The chemical problem at this site on EspG, an ESX secretion-associated protein from Streptomyces, was how to cover a mixed surface. Its helices presented leucine, isoleucine, alanine and phenylalanine, while the neighboring loops offered a tryptophan, prolines and polar groups, so a binder had to suit both kinds of chemistry. Nothing was tested at the bench; all structures and effects on binding here were model predictions.

The target sequence: MRDALERLDDAGAFRMTGELRSANGDKAAFDAHLDGRGNCRGTINGAESVLVGDQVWTRWEDEDLRAAVASLSGNSIPPLDPVTPEGEDDNWTATRLLQGAYLVTDLPSDNAPAAGIAPVCQAGQFLAGAANSDADVTSGPAVTSRGERLRRLSRVQGPVTVRVYVPESGKPVAHRAEYIIDGNWSLSARLNNLGKPVTVTPPARNLQTVAAEQILRLFD

The starting design, a 68-residue minibinder: GEVIFHMTAKNGKEFIFTLTFKKKYVEIILNYEGEEYIWNLPLKYSKELIAAVILILFENVKEYIDRH

The predicted pose of the binder on its target:
């Protein structure tokens, strides 16, 4: 297990593809590219998401955003009747504000859940940094994945269970990993592109408010 | 759970959003100038998309109030 995690740390950059599962059983498919410097970019649950420093950007396809906005149901009232600015034919001016734009949130300073791709990126960073743990390693039964026999190695590190799946023979390169916080959320990922450089830059356009964090905390 | 957002428009008018999370939807209530307006948003989207839709609603209402 140490050798597999050391190889991942030494690679710096890598790709993770898989599923994030929340405590209530909801699943989000992800494809994340980590740069080895604490940043990442990719998709989660069909949305583009970027983590740089302490900020998370999320952007939806215009079709998905419009469909979600159209799912609002209620009284017809002046504030929510599609207010068209004078000289415009579009009935959803605020939808235009988010088309091609990112929702920006800060990483929480407390125990609140991180938004967007951030939990995936944090799990990947934890995996890359976990090589020097002195916690006991449990070997599991071999599994077959895509025609390869993999050995499951498991370790508990505080509240987190880390699993890596390595070939039974040859170089101990982790092909799969799991990151599990009991009673909270878990992640299962395939690991690829070890050492392939990744560039992550902050998106130029965003919408951010304090209200976004307050709303997101309600999903805990 | 229930969350209350106290907001003030540029013209000084106050309005209040109350969000109540139900099993399958979030109920969004606007209280403005003694009137109550209600929307429901299905909880079939990611939490981030739900938050984005609610923020769009807040901005639309604020822009309307700012103009009137």

In the starting model, the binder's helix lay against target residues including Trp60, Leu65, Ala68 and Ile215. Its first two strands reached the target helix bearing Leu218 and Phe219, and its fourth strand made backbone hydrogen bonds to target Ser73 and Asn75. At each step a script mutated the best design so far, which I call the reference. Every mutation was in the binder.

In the first step, predicted affinity after mutating isoleucine 54 to aspartate was sharply reduced. Ile54, on the binder's helix, had rested against target Ile215, and the aspartate variant could not be placed reliably on the target. A carboxylate pressed against hydrocarbon gives up its water and gains no partner, which probably explained the loss.

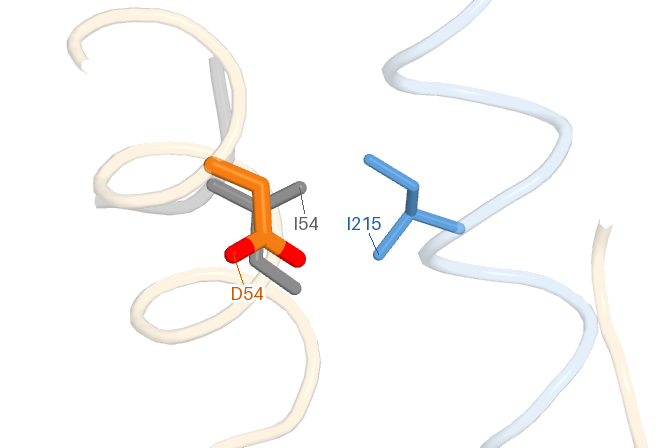
Isoleucine 54 to aspartate near target Ile215, with the variant laid onto the earlier design's pose; in the close-ups the old side chain is gray, the new one orange and target residues blue. These views use one predicted model apiece and draw its polar contacts as dashes; some don't hold up in repeat predictions, and the text doesn't count them.

Valine 3 to serine, together with alanine 52 to proline, was expected to weaken binding. Ser3 on the first strand kept valine's contact with target Leu218, and Pro52 touched target Leu65 as well as Trp60. However, binder Tyr45 lost its hydrogen bond to target Ser71, and binder Ala51 left target Ile215. Proline lacks the amide hydrogen a helix needs, making it a plausible culprit, but the mutations were not tested separately.

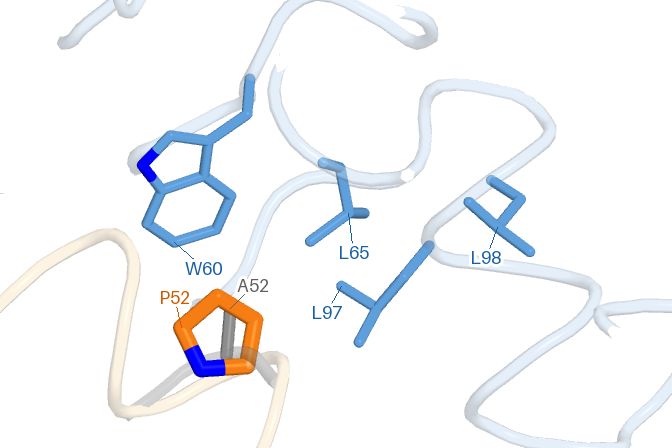
Alanine 52 to proline, with target Trp60, Leu65, Leu97 and Leu98.

With leucine 49 to glutamine, the design fell far below the reference in predicted binding. The helical Leu49 had nestled among target Trp60, Leu65 and Ala68, whereas glutamine left the binding arrangement uncertain. The two side chains are of similar size, so the likely trouble was a polar amide in nonpolar surroundings.

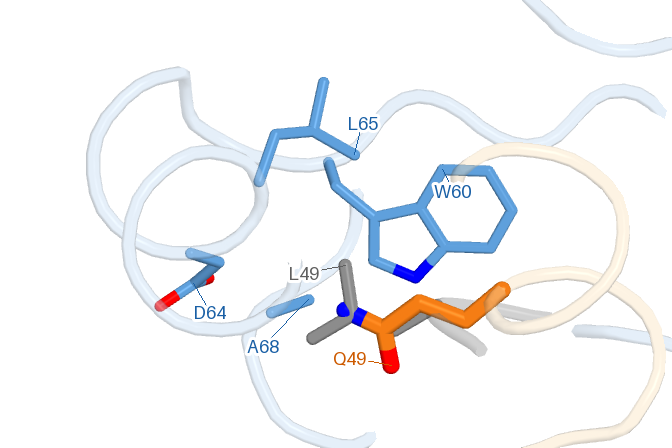
Leucine 49 to glutamine, with target Trp60, Asp64, Leu65 and Ala68.

Modelled affinity after tyrosine 64 to arginine was essentially unchanged. Near the end of the binder's helix, the tyrosine had lain on target Pro78 and Pro79. Arginine instead touched target Leu80 and formed a salt bridge with target Glu88, while binder Trp39 lost its contact with that leucine. Exposed salt bridges compete with water, and this one may only have replaced what was given up.

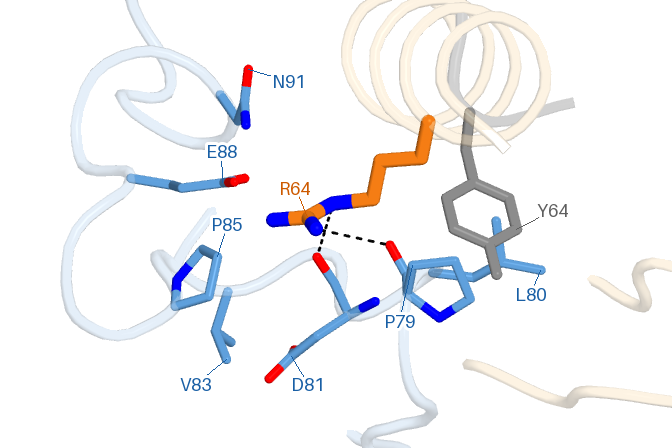
Tyrosine 64 to arginine, with target residues including Pro79, Leu80 and Glu88.

Combining isoleucine 28 to tyrosine with tyrosine 64 to glutamate was predicted to weaken binding. Ile28 on the third strand had only grazed target Leu72, and its replacement made no consistent target contact. Glu64 kept target Pro78 but not Pro79, and binder Leu55 left target Ala212, although some contacts appeared elsewhere. Either crowding within the binder or a new negative charge near an acidic target loop could have been responsible.

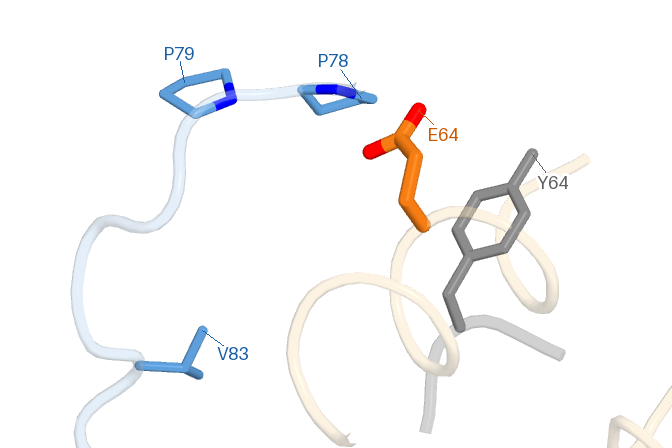
Tyrosine 64 to glutamate, with target Pro78, Pro79 and Val83.

The variant carrying leucine 41 to proline badly underperformed the reference in the predictions. Proline still touched target Leu72, as leucine had, but its neighbors in and just after the fourth strand suffered. Binder Asn40 lost its backbone hydrogen bond to target Ser73, and binder Tyr45 swapped target Ser71 for the backbone of target Ala67. Proline's constrained ring probably distorted the strand where it paired with the target.

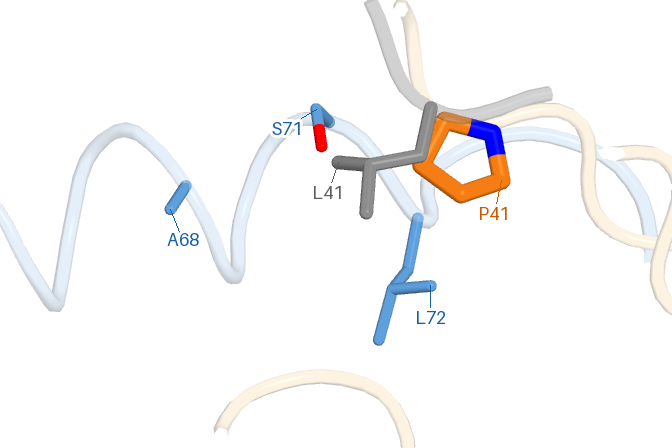
Leucine 41 to proline, with target Ala68, Ser71 and Leu72.

Computed affinity after asparagine 60 to tyrosine plus tyrosine 64 to leucine stayed about level. The new Tyr60 on the binder's helix kept target Ala94 and also reached target Leu80, but Leu64 merely brushed target Pro79. Further back, binder Glu48 lost its hydrogen bond to the backbone of target Gly116. Moving the aromatic ring one helical turn seemed to trade contacts without a net gain.

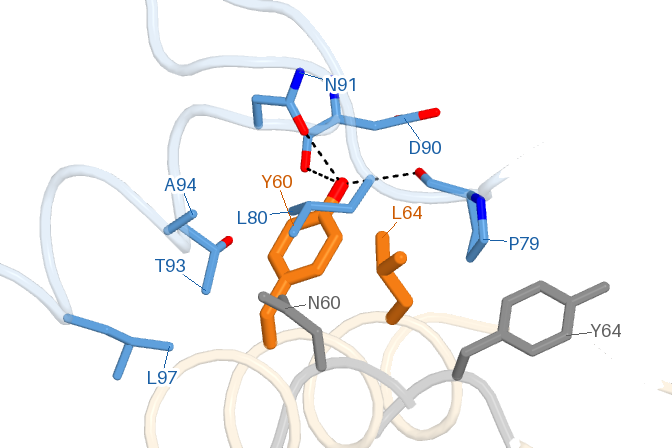
Asparagine 60 to tyrosine and tyrosine 64 to leucine, with target residues including Pro79, Leu80 and Ala94.

Serine 46 to tyrosine was expected to leave binding much as it was. In the loop before the binder's helix, serine had hardly reached target Asn45 and Trp60, while the larger ring settled against that asparagine. Meanwhile, binder Leu55 moved from target Ala212 and Ile215 to Leu207. There was evidently room for the ring, but filling it brought no clear reward.

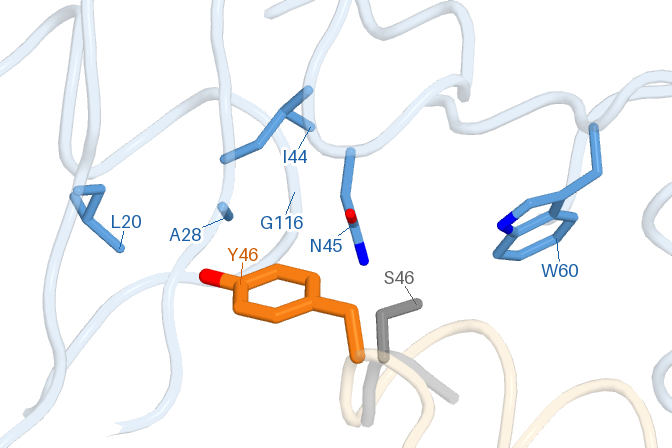
Serine 46 to tyrosine, with target residues including Ile44, Asn45 and Trp60.

With leucine 55 to histidine, the design roughly matched the reference in predicted binding. This helical leucine had contacted target Thr209, Ala212 and Ile215. Histidine lay against target Thr93 and Thr209 and hydrogen-bonded to the latter, while binder Ala51 picked up target Ala212. Having a polar partner within reach may have made up for the lost nonpolar contact.

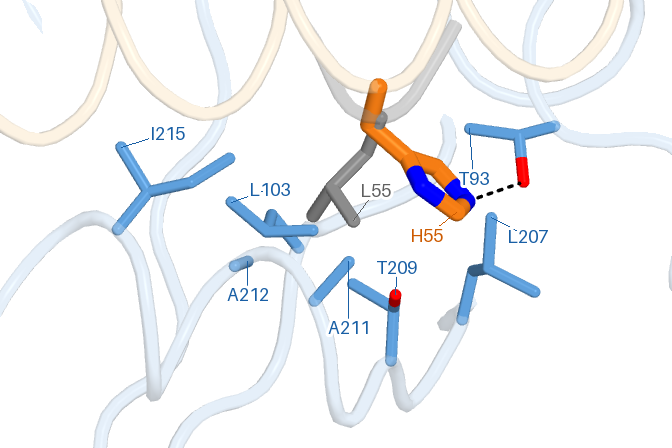
Leucine 55 to histidine, with target residues including Thr93, Thr209, Ala212 and Ile215.

Predicted affinity after tyrosine 64 to phenylalanine was about the same. Only a hydroxyl was removed, yet the ring no longer held target Pro78 and Pro79 or any other steady partner. That this cost so little suggested that the proline contacts contributed little in the first place.

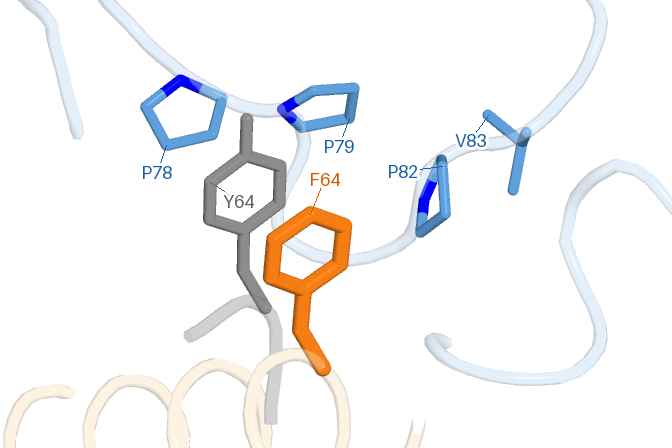
Tyrosine 64 to phenylalanine, with target Pro78, Pro79, Pro82 and Val83.

Isoleucine 50 to leucine was also expected to have little effect on binding. Both isomers lay against target Phe219 from the binder's helix. Binder Lys47 gained a salt bridge to target Asp220, and binder Phe5 shifted from target Ala211 and Gln214 toward Leu218. The target's aromatic ring appeared to accept either branching pattern, and none of the mutations so far was carried forward.

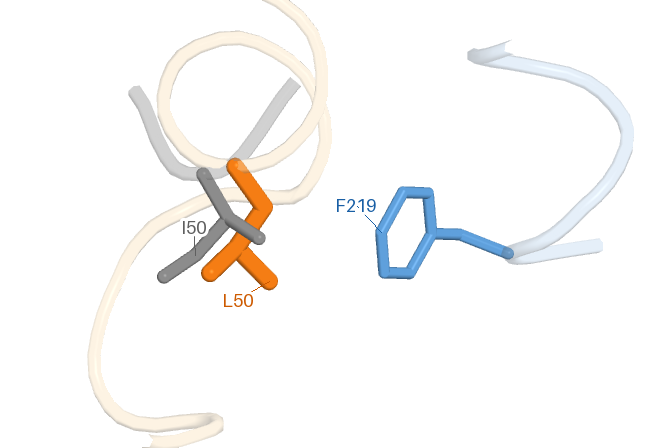
Isoleucine 50 to leucine, with target Phe219.

The variant with asparagine 60 to glutamine outperformed the reference in predicted binding. Asparagine had touched target Ala94, whereas glutamine, longer by one methylene, reached target Trp92, and binder Tyr64 let go of target Pro79. The extra reach may have helped, as may glutamine's greater liking for helices, though the contacts alone did not settle the cause. This design became the new reference.

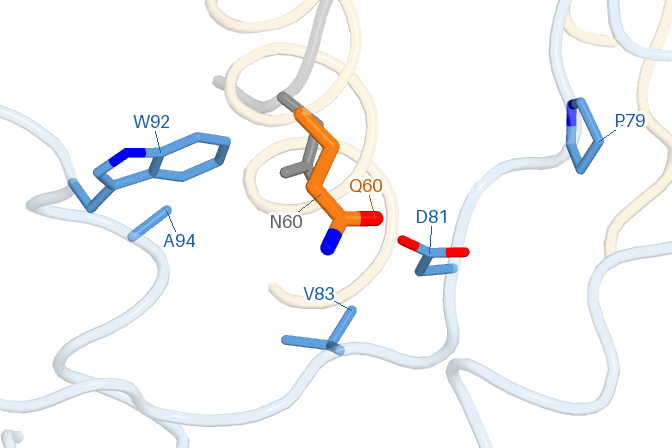
Asparagine 60 to glutamine, with target residues including Pro79, Trp92 and Ala94.

Modelled affinity after phenylalanine 5 to valine and isoleucine 38 to asparagine was reduced. Phe5 on the first strand had covered target Ala211, Gln214 and Ile215, but valine scarcely reached Gln214. On the fourth strand, Ile38 had made a backbone hydrogen bond to target Asn75, while Asn38 only skimmed the target loop from Ser73 to Ser76. Both regions loosened, so the loss could not be assigned to either mutation.

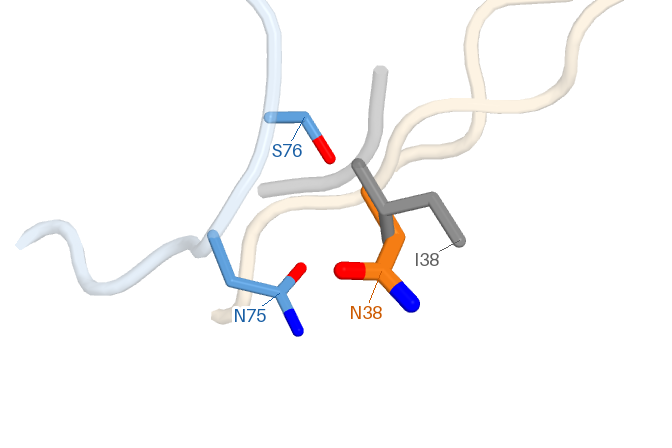
Isoleucine 38 to asparagine, with target Asn75 and Ser76.

Leucine 41 to valine with leucine 55 to tyrosine was expected to weaken binding severely. Val41 retained target Leu72, while position 55 moved from target Ala211 and Ala212 to Leu207 and Thr209. Binder Phe5 lost target Ala211, binder Leu19 lost target Ile215, and the hydrogen bond from binder Tyr45 to target Ser71 disappeared. Tyrosine, bulkier than the tolerated histidine, may have pushed the partners apart, but shortening residue 41 could also have been the cause.

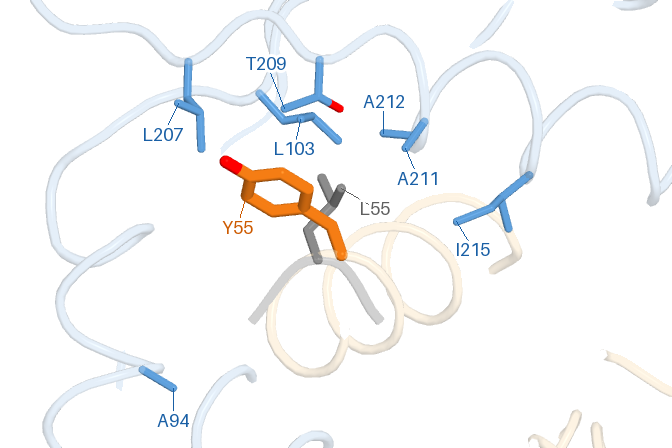
Leucine 55 to tyrosine, with target residues including Leu207, Thr209, Ala211 and Ala212.

With leucine 49 to alanine, predicted binding fell far short of the reference. No dependable model of the complex emerged. A lone methyl group presumably could not fill the space leucine had occupied among target Trp60, Leu65 and Ala68. Taken with the glutamine result, this suggested that the position needed both bulk and nonpolar character.

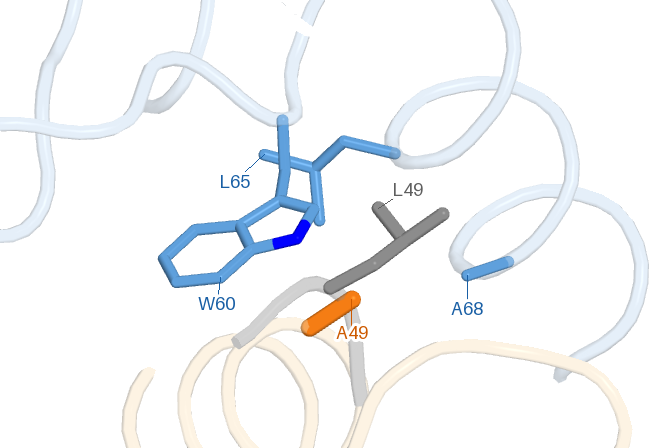
Leucine 49 to alanine, with target Trp60, Leu65 and Ala68.

Computed affinity after threonine 8 to lysine together with leucine 49 to methionine was improved. Position 8, on the first strand, had no lasting target contact before or after. Met49 kept target Trp60, Leu65 and Ala68 and extended to target Asp64, while binder Gln60 lost target Trp92. A longer, flexible, still nonpolar side chain may have fitted better, although a contribution from the lysine could not be excluded. Both mutations were carried into the new reference.

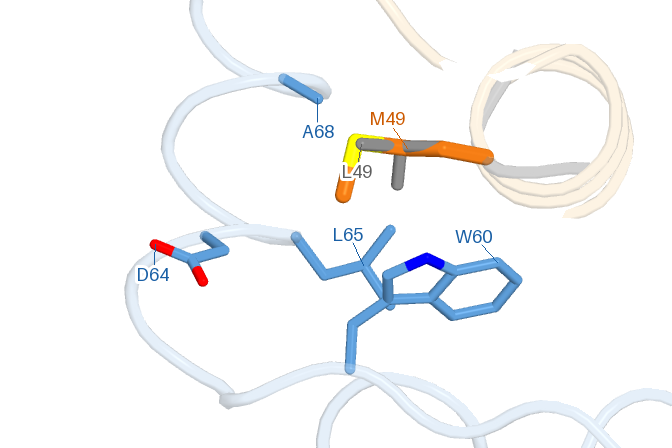
Leucine 49 to methionine, with target Trp60, Asp64, Leu65 and Ala68.

Methionine 49 to arginine was predicted to weaken binding drastically. Where methionine had fitted among target Trp60, Asp64, Leu65 and Ala68, arginine yielded no trustworthy binding arrangement. The nearby aspartate might have seemed a natural partner, but burying a charged group among the other residues probably cost too much. Methionine was retained.

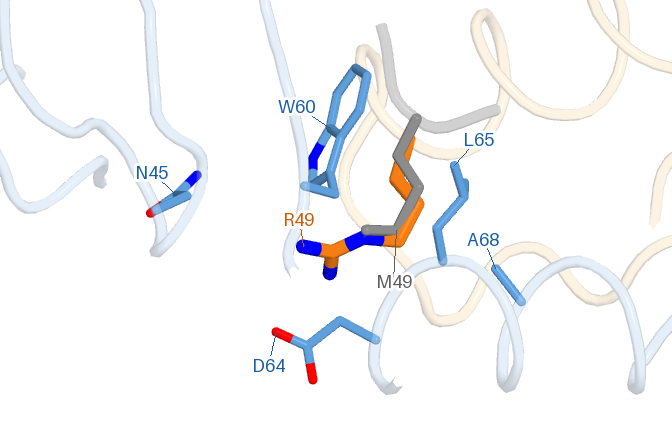
Methionine 49 to arginine, with target Asn45, Trp60, Asp64, Leu65 and Ala68.

The best design overall therefore carried threonine 8 to lysine, leucine 49 to methionine and asparagine 60 to glutamine. Its predicted binding was far better than that of the start, and its interface was modelled with confidence. Binder Gln60 now lay against target Pro82, so its earlier tryptophan contact did not appear essential.

Its sequence: GEVIFHMKAKNGKEFIFTLTFKKKYVEIILNYEGEEYIWNLPLKYSKEMIAAVILILFEQVKEYIDRH

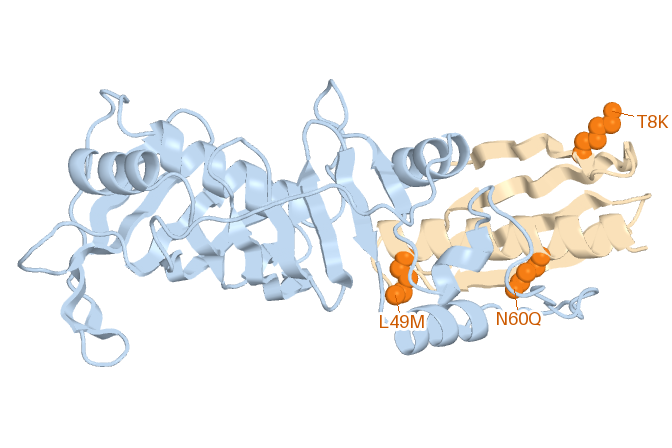
The whole final complex, with the target in pale blue, the binder in pale orange and side chains that differ from the start as orange spheres.

For this target, the predictions favored a binder helix with well-fitted nonpolar side chains at its center. Position 49 needed leucine or methionine against target Trp60, Leu65 and Ala68, and position 54 was better served by isoleucine than aspartate against target Ile215. Position 50 accepted isoleucine or leucine against target Phe219. The favored models also kept binder Phe5 over target Ile215 and binder Leu41 on target Leu72, with hydrogen bonds from binder Asn40 to target Ser73 and from binder Tyr45 to target Ser71.

The margins were more forgiving. Glutamine was preferred at binder position 60, while tyrosine at 46, histidine at 55, and arginine or phenylalanine at 64 made little predicted difference. The predictions argued against small, polar or charged residues at 49, a carboxylate at 54, and proline at 41. Proline at 52 and tyrosine at 55 were suspect too, though each was seen only alongside another mutation.